Nanobody mutations against a Dialister DUF1659 protein

A loop lysine stands out at this site on the target, a DUF1659 domain-containing protein from Dialister. It hydrogen-bonds with the backbone of the starting nanobody's CDR2, next to a helix rich in alanine and leucine.

Target sequence: MAVKKEAYDVKVQIRFENGTNSYGKTAVKTMSLGQIKLGATDQELLDAGTALAGLSSMPLAGIRRIDTGDLVEG

Starting nanobody: EVQLQASGGGLVQAGGSLRLSCAASGRTDSDFLMAWFRQAPGKEREFVTAIFLSVGLISYTDSVKGRFTISRDNAKNTVYLEMNSLKPEDTAVYYCATTTISKVRSVGDASEYDYWGQGTQVTVSS

Backbone model:
Amino acid sequence: MAVKKEAYDVKVQIRFENGTNSYGKTAVKTMSLGQIKLGATDQELLDAGTALAGLSSMPLAGIRRIDTGDLVEG
Amino acid sequence: EVQLQASGGGLVQAGGSLRLSCAASGRTDSDFLMAWFRQAPGKEREFVTAIFLSVGLISYTDSVKGRFTISRDNAKNTVYLEMNSLKPEDTAVYYCATTTISKVRSVGDASEYDYWGQGTQVTVSS
Repeated sequence: MAVKKEAYDVKVQIRFENGTNSYGKTAVKTMSLGQIKLGATDQELLDAGTALAGLSSMPLAGIRRIDTGDLVEG
Repeated sequence: EVQLQASGGGLVQAGGSLRLSCAASGRTDSDFLMAWFRQAPGKEREFVTAIFLSVGLISYTDSVKGRFTISRDNAKNTVYLEMNSLKPEDTAVYYCATTTISKVRSVGDASEYDYWGQGTQVTVSS
């Protein structure tokens, strides 16, 4: 039997550049968005997240997708 | 050839509630992004909220967070704006808008939206 992930949640993080941290690297501020449709594609989420990031004057550092699921045998 | 019809505006006392509707009709390649904007007298049209229908992502401008809720009726091609705890500062003509492209620079940039409904007046008395 093959093992599969049964996803039950998708979250998107809009990550903004927020100055320089104590290590001399770009500090990051994150806006987390939940309740995403499970069938959303990576391209759809990148496009939507980038459009939402445009509301902020902070530079966009990146868009992160987080999937949560149970591992099961099918 | 998307047509949008906004309705539900009216006069309400401060602290009151209204629900705006934006019904979409016509054939479109996509209704990926639906938004509400508002324009108070003598001011520029400003972003209120948007929903990406295909993925369910929602954003609100800071001044309405916690008071306004955007939603969609799954059985209809209609988006709602539930407005609670209304303040006189919310007085404006409210417009719904959509675009046929999914790749926009900012949801808050009115120039990115191809189709606009006629406005519906919301007046909040003190």

All structures and binding outcomes here are computed predictions, with no measurements behind them. Numbering is sequential along each chain, and residues belong to the nanobody unless marked as the target's. Each variant is made from the parent, the best design so far, which changes only when a variant improves on it.

1. Phe52 in CDR2 rests on target Ala48, Ala51 and Leu52, while Ile58 makes no lasting contact. Does F52W+I58P make the modelled association less stable? Prediction: Yes, far less stable. No reliable pose emerges. Tryptophan may be too large against the helix, or proline may distort the CDR2 backbone.

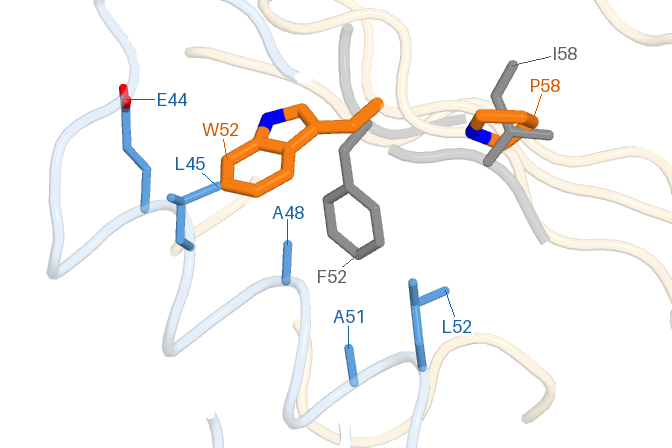
F52W+I58P overlaid on the parent's pose near target Ala48, Ala51 and Leu52, with old side chains gray, new ones orange and target residues blue. Throughout, dashed lines are the polar contacts of just the one model drawn; a bond that most other predictions lack is treated as absent in the text.

2. Ser59 in CDR2 grazes target Leu52 and Leu55, and Ser106 in CDR3 hydrogen-bonds to the backbone of target Gly54. Is S59F+S106D likely to strengthen binding? Prediction: Yes, likely, and both mutations enter the parent. Phe59 lies against target Met31, Leu52 and Leu55, while Asp106 still touches target Gly54 but loses the hydrogen bond. Covering the hydrophobic patch plausibly drives the gain, though neither mutation is tested alone.

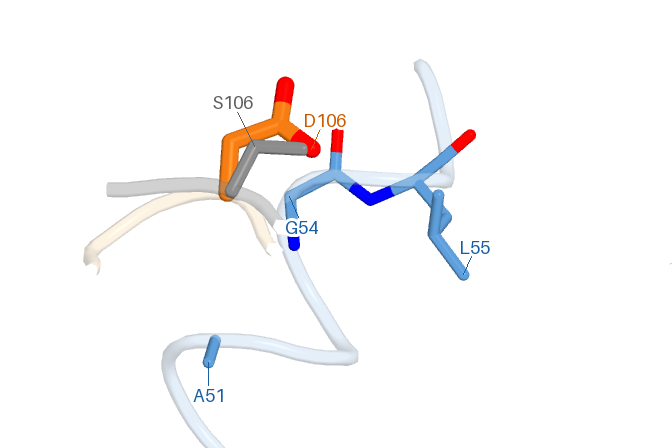
S106D beside target Ala51, Gly54 and Leu55.

3. Val55 pairs backbones with target Lys37 and nestles against target Ala40, Glu44 and Leu45; its neighbors Ser54 and Gly56 make only glancing contact. Val107 pairs backbones with target Ala51 and also touches target Leu52 and Leu55. True or false: S54A+V55M+G56A+V107Y weakens predicted binding. Prediction: True, it becomes much weaker. The nanobody cannot be placed with confidence, perhaps because larger side chains do not fit where the backbones meet.

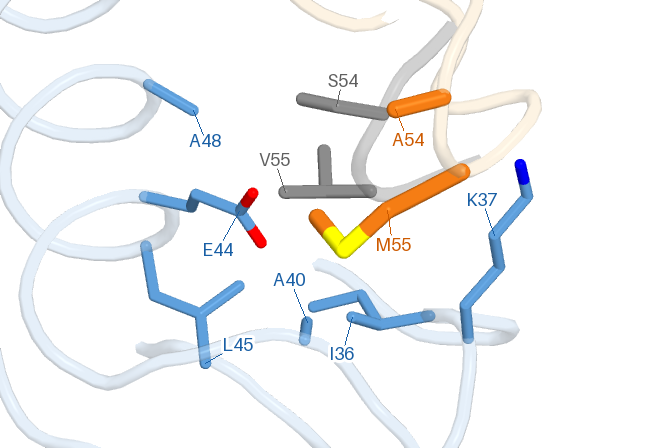
V55M and S54A overlaid on the parent's pose near target Lys37, Ala40, Glu44 and Leu45.

4. Leu57 contacts target Leu33 and Ile36, and Ser102 brushes target Asp47. Rank L57I+S102G against the parent: which is expected to bind more strongly? Prediction: The variant appears stronger and becomes the parent. Both new residues keep the same partners, so the contacts leave the gain unexplained. Isoleucine's branching may fit better, or glycine may let CDR3 relax.

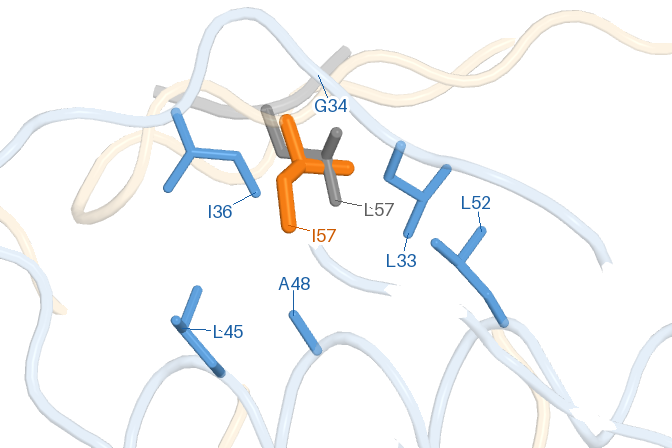
L57I beside target Leu33 and Ile36.

5. Gly56 skims target Gln35 and Lys37, and Arg105 skims target Thr50, Ala51 and Gly54. Val104 and Val107 both sit on target Ala51. Does G56R+V104L+R105K+V107I destabilize the modelled complex? Prediction: Yes, greatly. Arg56 gains a hydrogen bond to the backbone of target Gln35, Leu53 loses its bond to target Lys37, and the mutated CDR3 residues keep their partners. Crowding around target Ala51 is possible, but no single mutation can be blamed.

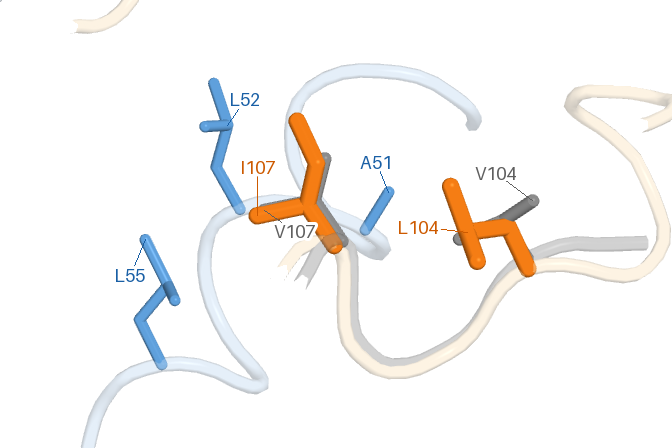
V107I and V104L beside target Ala51, Leu52 and Leu55.

6. Val55 fits against target Ala40, Glu44 and Leu45, and Val104 against target Ala51. Is V55L+V104Y likely to strengthen binding? Prediction: No, it probably weakens it severely. The new residues retain those contacts, but Phe52 loses touch with target Ala51. The added bulk may prop the nanobody away from the helix.

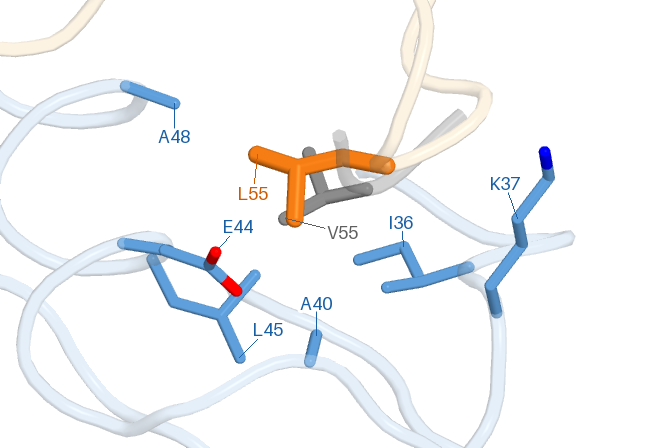
V55L among target Lys37, Ala40, Glu44 and Leu45.

7. Gly56 lightly touches target Gln35 and Lys37, and Ile101 in CDR3 leans on target Asp47. True or false: G56E+I101F weakens predicted binding. Prediction: False; binding barely shifts, and the parent stays. Glu56 remains peripheral, and Phe101 adds contact with target Glu44. Target Lys37 loses both its hydrogen bond with Leu53 and its proximity to the like-charged Arg72, so gains and losses may cancel.

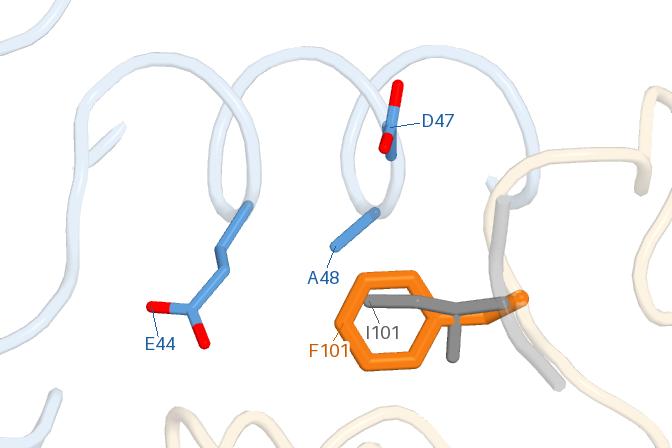
I101F beside target Glu44, Asp47 and Ala48.

8. Asp106 lies on target Gly54, and Val107 covers target Ala51, Leu52 and Leu55. Which is expected to bind more strongly, D106Y+V107M or the parent? Prediction: The parent, by a wide margin. The variant has no dependable pose. Glycine and alanine let a partner come very close to a helix, which may leave little room for two larger side chains.

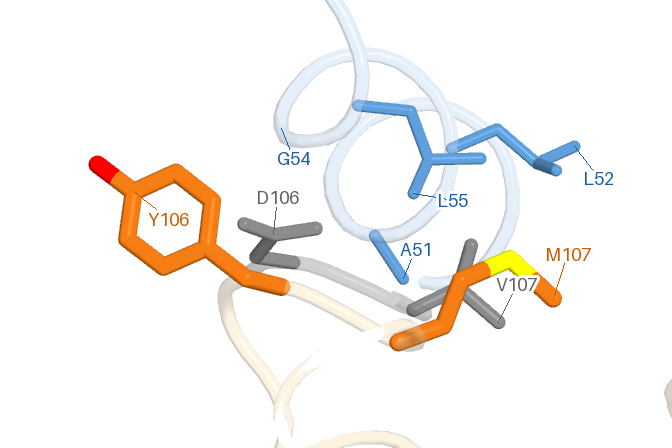
D106Y+V107M near target Ala51, Leu52, Gly54 and Leu55.

9. Ile101 touches target Asp47, while Gly108 only just reaches target Leu55. Does I101F+G108I make the modelled association less stable? Prediction: Yes, much less stable. Phe101 spreads over target Glu44, Asp47 and Ala48, and Ile108 meets target Leu55, but Val107 stops packing against target Ala51. Since I101F appears tolerated in variant 7, G108I is the likelier cause, perhaps by shifting its neighbor.

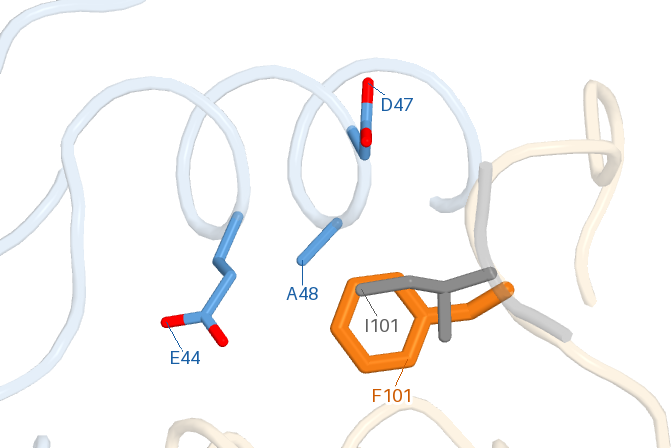
I101F with target Glu44, Asp47 and Ala48.

10. The backbone of Leu53 hydrogen-bonds to target Lys37, and Gly102 grazes target Asp47. Is L53G+G102E likely to strengthen binding? Prediction: No, it probably weakens it greatly. No trustworthy pose is found. Glycine could loosen CDR2, and glutamate could be repelled by target Asp47.

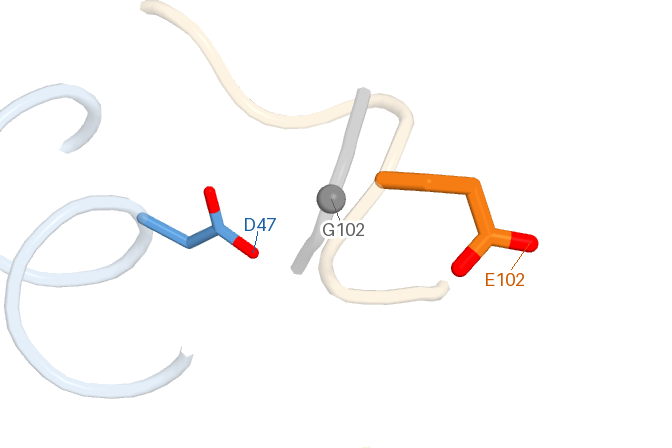
G102E overlaid on the parent's pose near target Asp47.

11. Phe52 covers target Ala48, Ala51 and Leu52, and Ile101 meets target Asp47. True or false: F52M+I101V weakens predicted binding. Prediction: True, it becomes far weaker. The pose is too uncertain to read contacts from. Flexible methionine may be a poor substitute for a flat ring on the helix, although valine's effect is not separated.

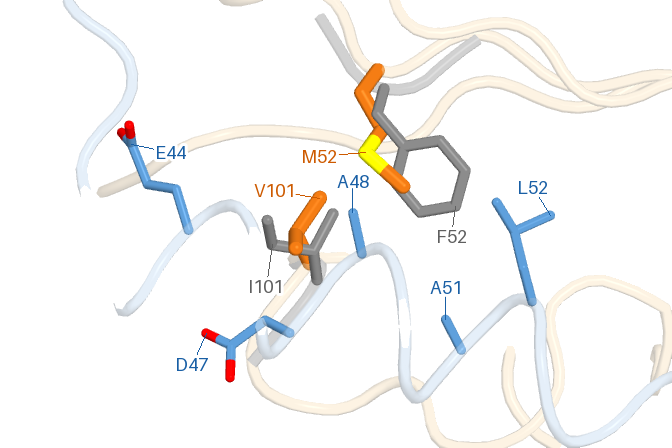
F52M+I101V overlaid on the parent's pose near target Asp47, Ala48, Ala51 and Leu52.

12. Phe52 and Ile101 hold those same places on the target helix. Rank F52G+I101R against the parent: which is expected to bind more strongly? Prediction: The parent binds far more strongly. The variant finds no convincing placement. Arginine could in principle pair with target Asp47, but removing the ring probably leaves a hydrophobic gap in the middle of the interface.

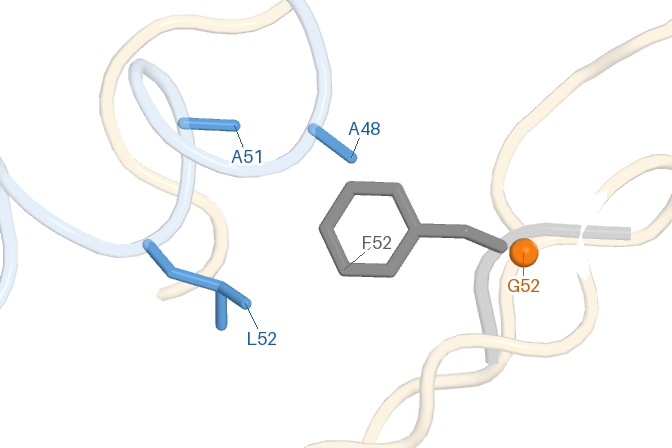
F52G overlaid on the parent's pose near target Ala48, Ala51 and Leu52.

13. Ile101 rests on target Asp47, and Val104 on target Ala51. Does I101L+V104I destabilize the modelled complex? Prediction: No, stability is about the same, and the parent is kept. Leu101 additionally reaches target Glu44 and Ala48, Ile104 stays on target Ala51, and Arg72 is no longer near target Lys37. Extra nonpolar contact along this acidic edge seems to offer little.

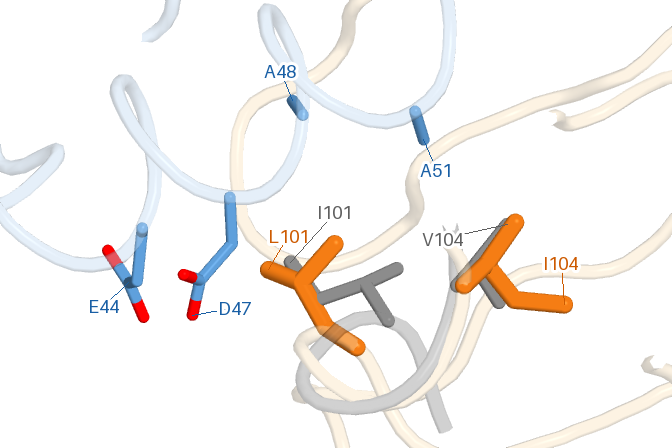
I101L+V104I beside target Glu44, Asp47, Ala48 and Ala51.

14. Val55 and Val107 form backbone hydrogen bonds with target Lys37 and Ala51, respectively. Is V55Q+V107I likely to strengthen binding? Prediction: No, a large loss is expected. No reliable pose remains. Glutamine may bring a long polar side chain into a snug, largely nonpolar spot, and V107I, also present in variant 5, may contribute.

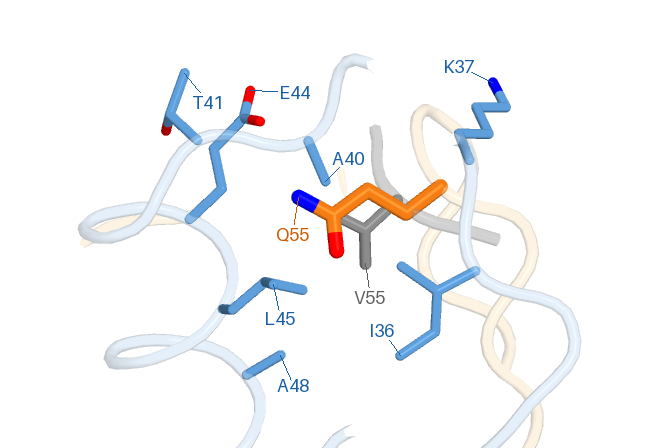
V55Q overlaid on the parent's pose near target Lys37, Ala40, Glu44 and Leu45.

15. Leu53 bonds to target Lys37, Ile57 touches target Leu33 and Ile36, Ile101 meets target Asp47, and Asp106 lies on target Gly54. True or false: L53P+I57L+I101P+D106A weakens predicted binding. Prediction: True, it becomes weaker. Pro101 scarcely reaches target Asp47, the other three keep their partners, and Phe32 gains contact with target Ala48. The contacts offer no clear cause, though the variant removes Ile57 and Asp106, both from earlier improvements.

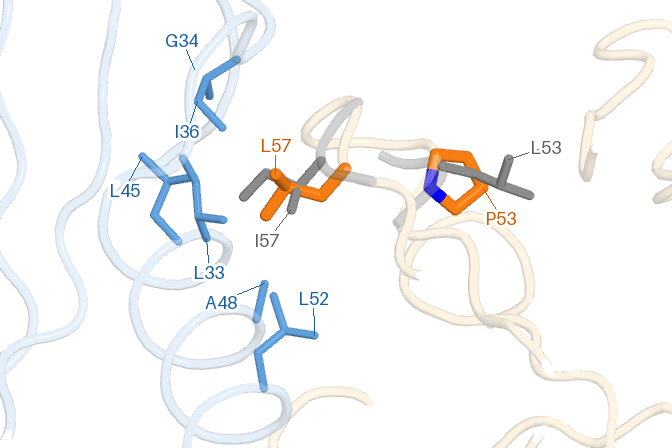
I57L and L53P with target Leu33, Ile36 and Leu45.

16. Leu53 bonds to target Lys37, Ile101 touches target Asp47, Arg105 skims target Thr50, Ala51 and Gly54, and Glu112 has no regular partner. Which is expected to bind more strongly, L53P+I101A+R105K+E112Q or the parent? Prediction: The variant appears stronger, and all four mutations carry forward. Pro53 keeps the hydrogen bond, Ala101 largely withdraws, and Lys105 pairs backbones with target Gly54. Arg72 leaves the vicinity of target Lys37, although Asp31 nears the like-charged target Asp47. The new bond or a stiffer CDR2 may help, but no mutation is isolated.

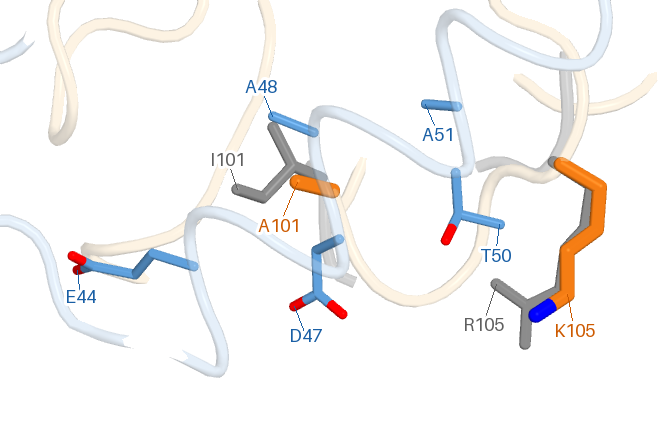
R105K and I101A near target Asp47, Thr50 and Ala51.

17. Neither Lys103 nor Ala110 in CDR3 touches the target consistently. Does K103L+A110T make the modelled association less stable? Prediction: Yes, far less stable. Leu103 settles on target Asp47, Thr110 remains unengaged, and Val104 loses target Ala51. CDR3 may have shifted, and removing a positive charge may be costly near an acidic surface, even though Asp31 moves away from target Glu44 and Asp47.

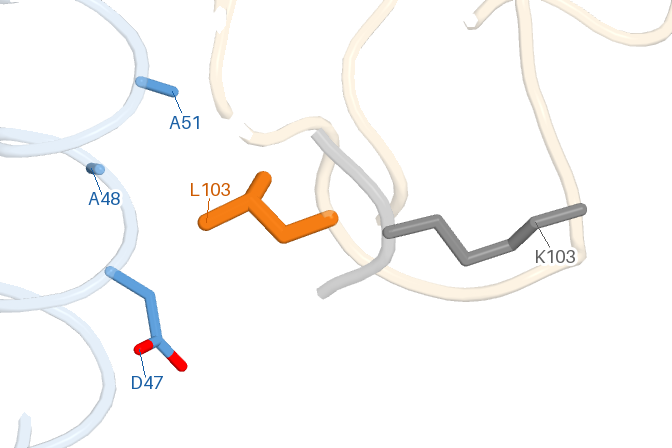
K103L near target Asp47, Ala48 and Ala51, with the parent overlaid on the variant's pose.

18. Val55 pairs backbones with target Lys37, and Ile57 lies against target Leu33 and Ile36. Gly56 brushes target Gln35 and Lys37, and Ala101 brushes target Asp47. Is V55T+G56A+I57K+A101Y likely to strengthen binding? Prediction: No, it probably weakens it sharply. The nanobody's position becomes uncertain. A hydroxyl at 55 and a charge at 57 plausibly suit their nonpolar surroundings poorly, though the other mutations may matter too.

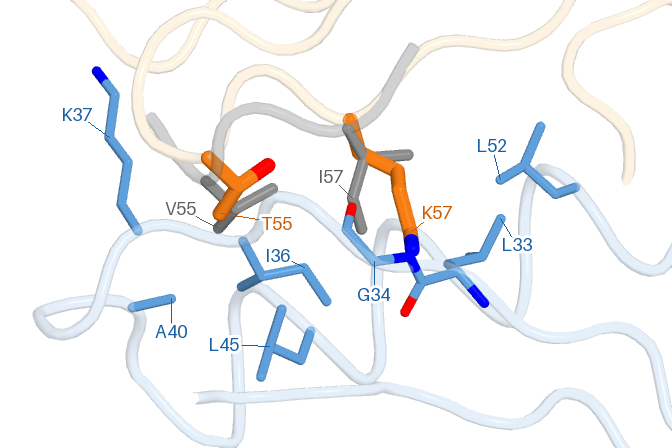
V55T and I57K overlaid on the parent's pose near target Leu33, Ile36, Lys37 and Leu45.

The best design overall is variant 16, which carries L53P+L57I+S59F+I101A+S102G+R105K+S106D+E112Q relative to the start. It is predicted to bind far better than the starting nanobody, with moderate confidence in the modelled interface.

Final sequence: EVQLQASGGGLVQAGGSLRLSCAASGRTDSDFLMAWFRQAPGKEREFVTAIFPSVGIIFYTDSVKGRFTISRDNAKNTVYLEMNSLKPEDTAVYYCATTTAGKVKDVGDASQYDYWGQGTQVTVSS

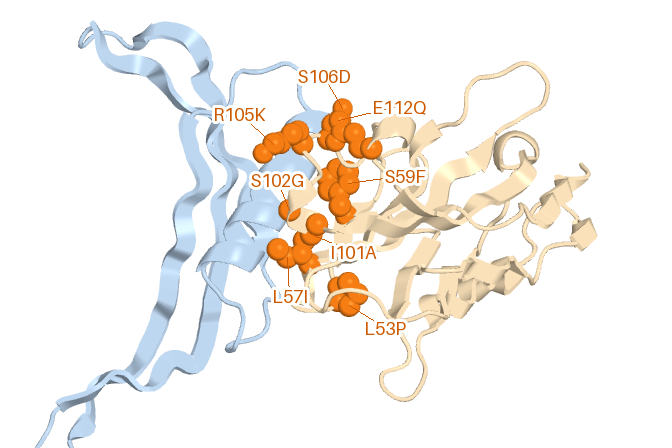
The final complex, with the target pale blue, the nanobody pale orange and side chains that differ from the start as orange spheres.

The predictions favor a closely fitted hydrophobic surface built mainly from CDR2. Phe52 covers target Ala48, Ala51 and Leu52, and a second aromatic ring at 59 reaches target Met31, Leu52 and Leu55, the last also touched by framework Phe47. A branched nonpolar residue at 57 suits target Leu33 and Ile36. Compact valines suit 55, 104 and 107, with isoleucine apparently tolerated at 104.

Backbone hydrogen bonds frame this surface, joining 53 and 55 to target Lys37, 105 to target Gly54, and 107 to target Ala51. Position 101 can be small, since added contact there brings no evident predicted gain.

Because every variant combines mutations, the warnings are inferences. The predictions disfavor replacing Phe52, adding bulk at 55, 107 or 108, placing polar side chains at 55 or 57, and making CDR3 more negative near target Asp47. They favor new contacts that leave the existing fit around target Ala51 intact.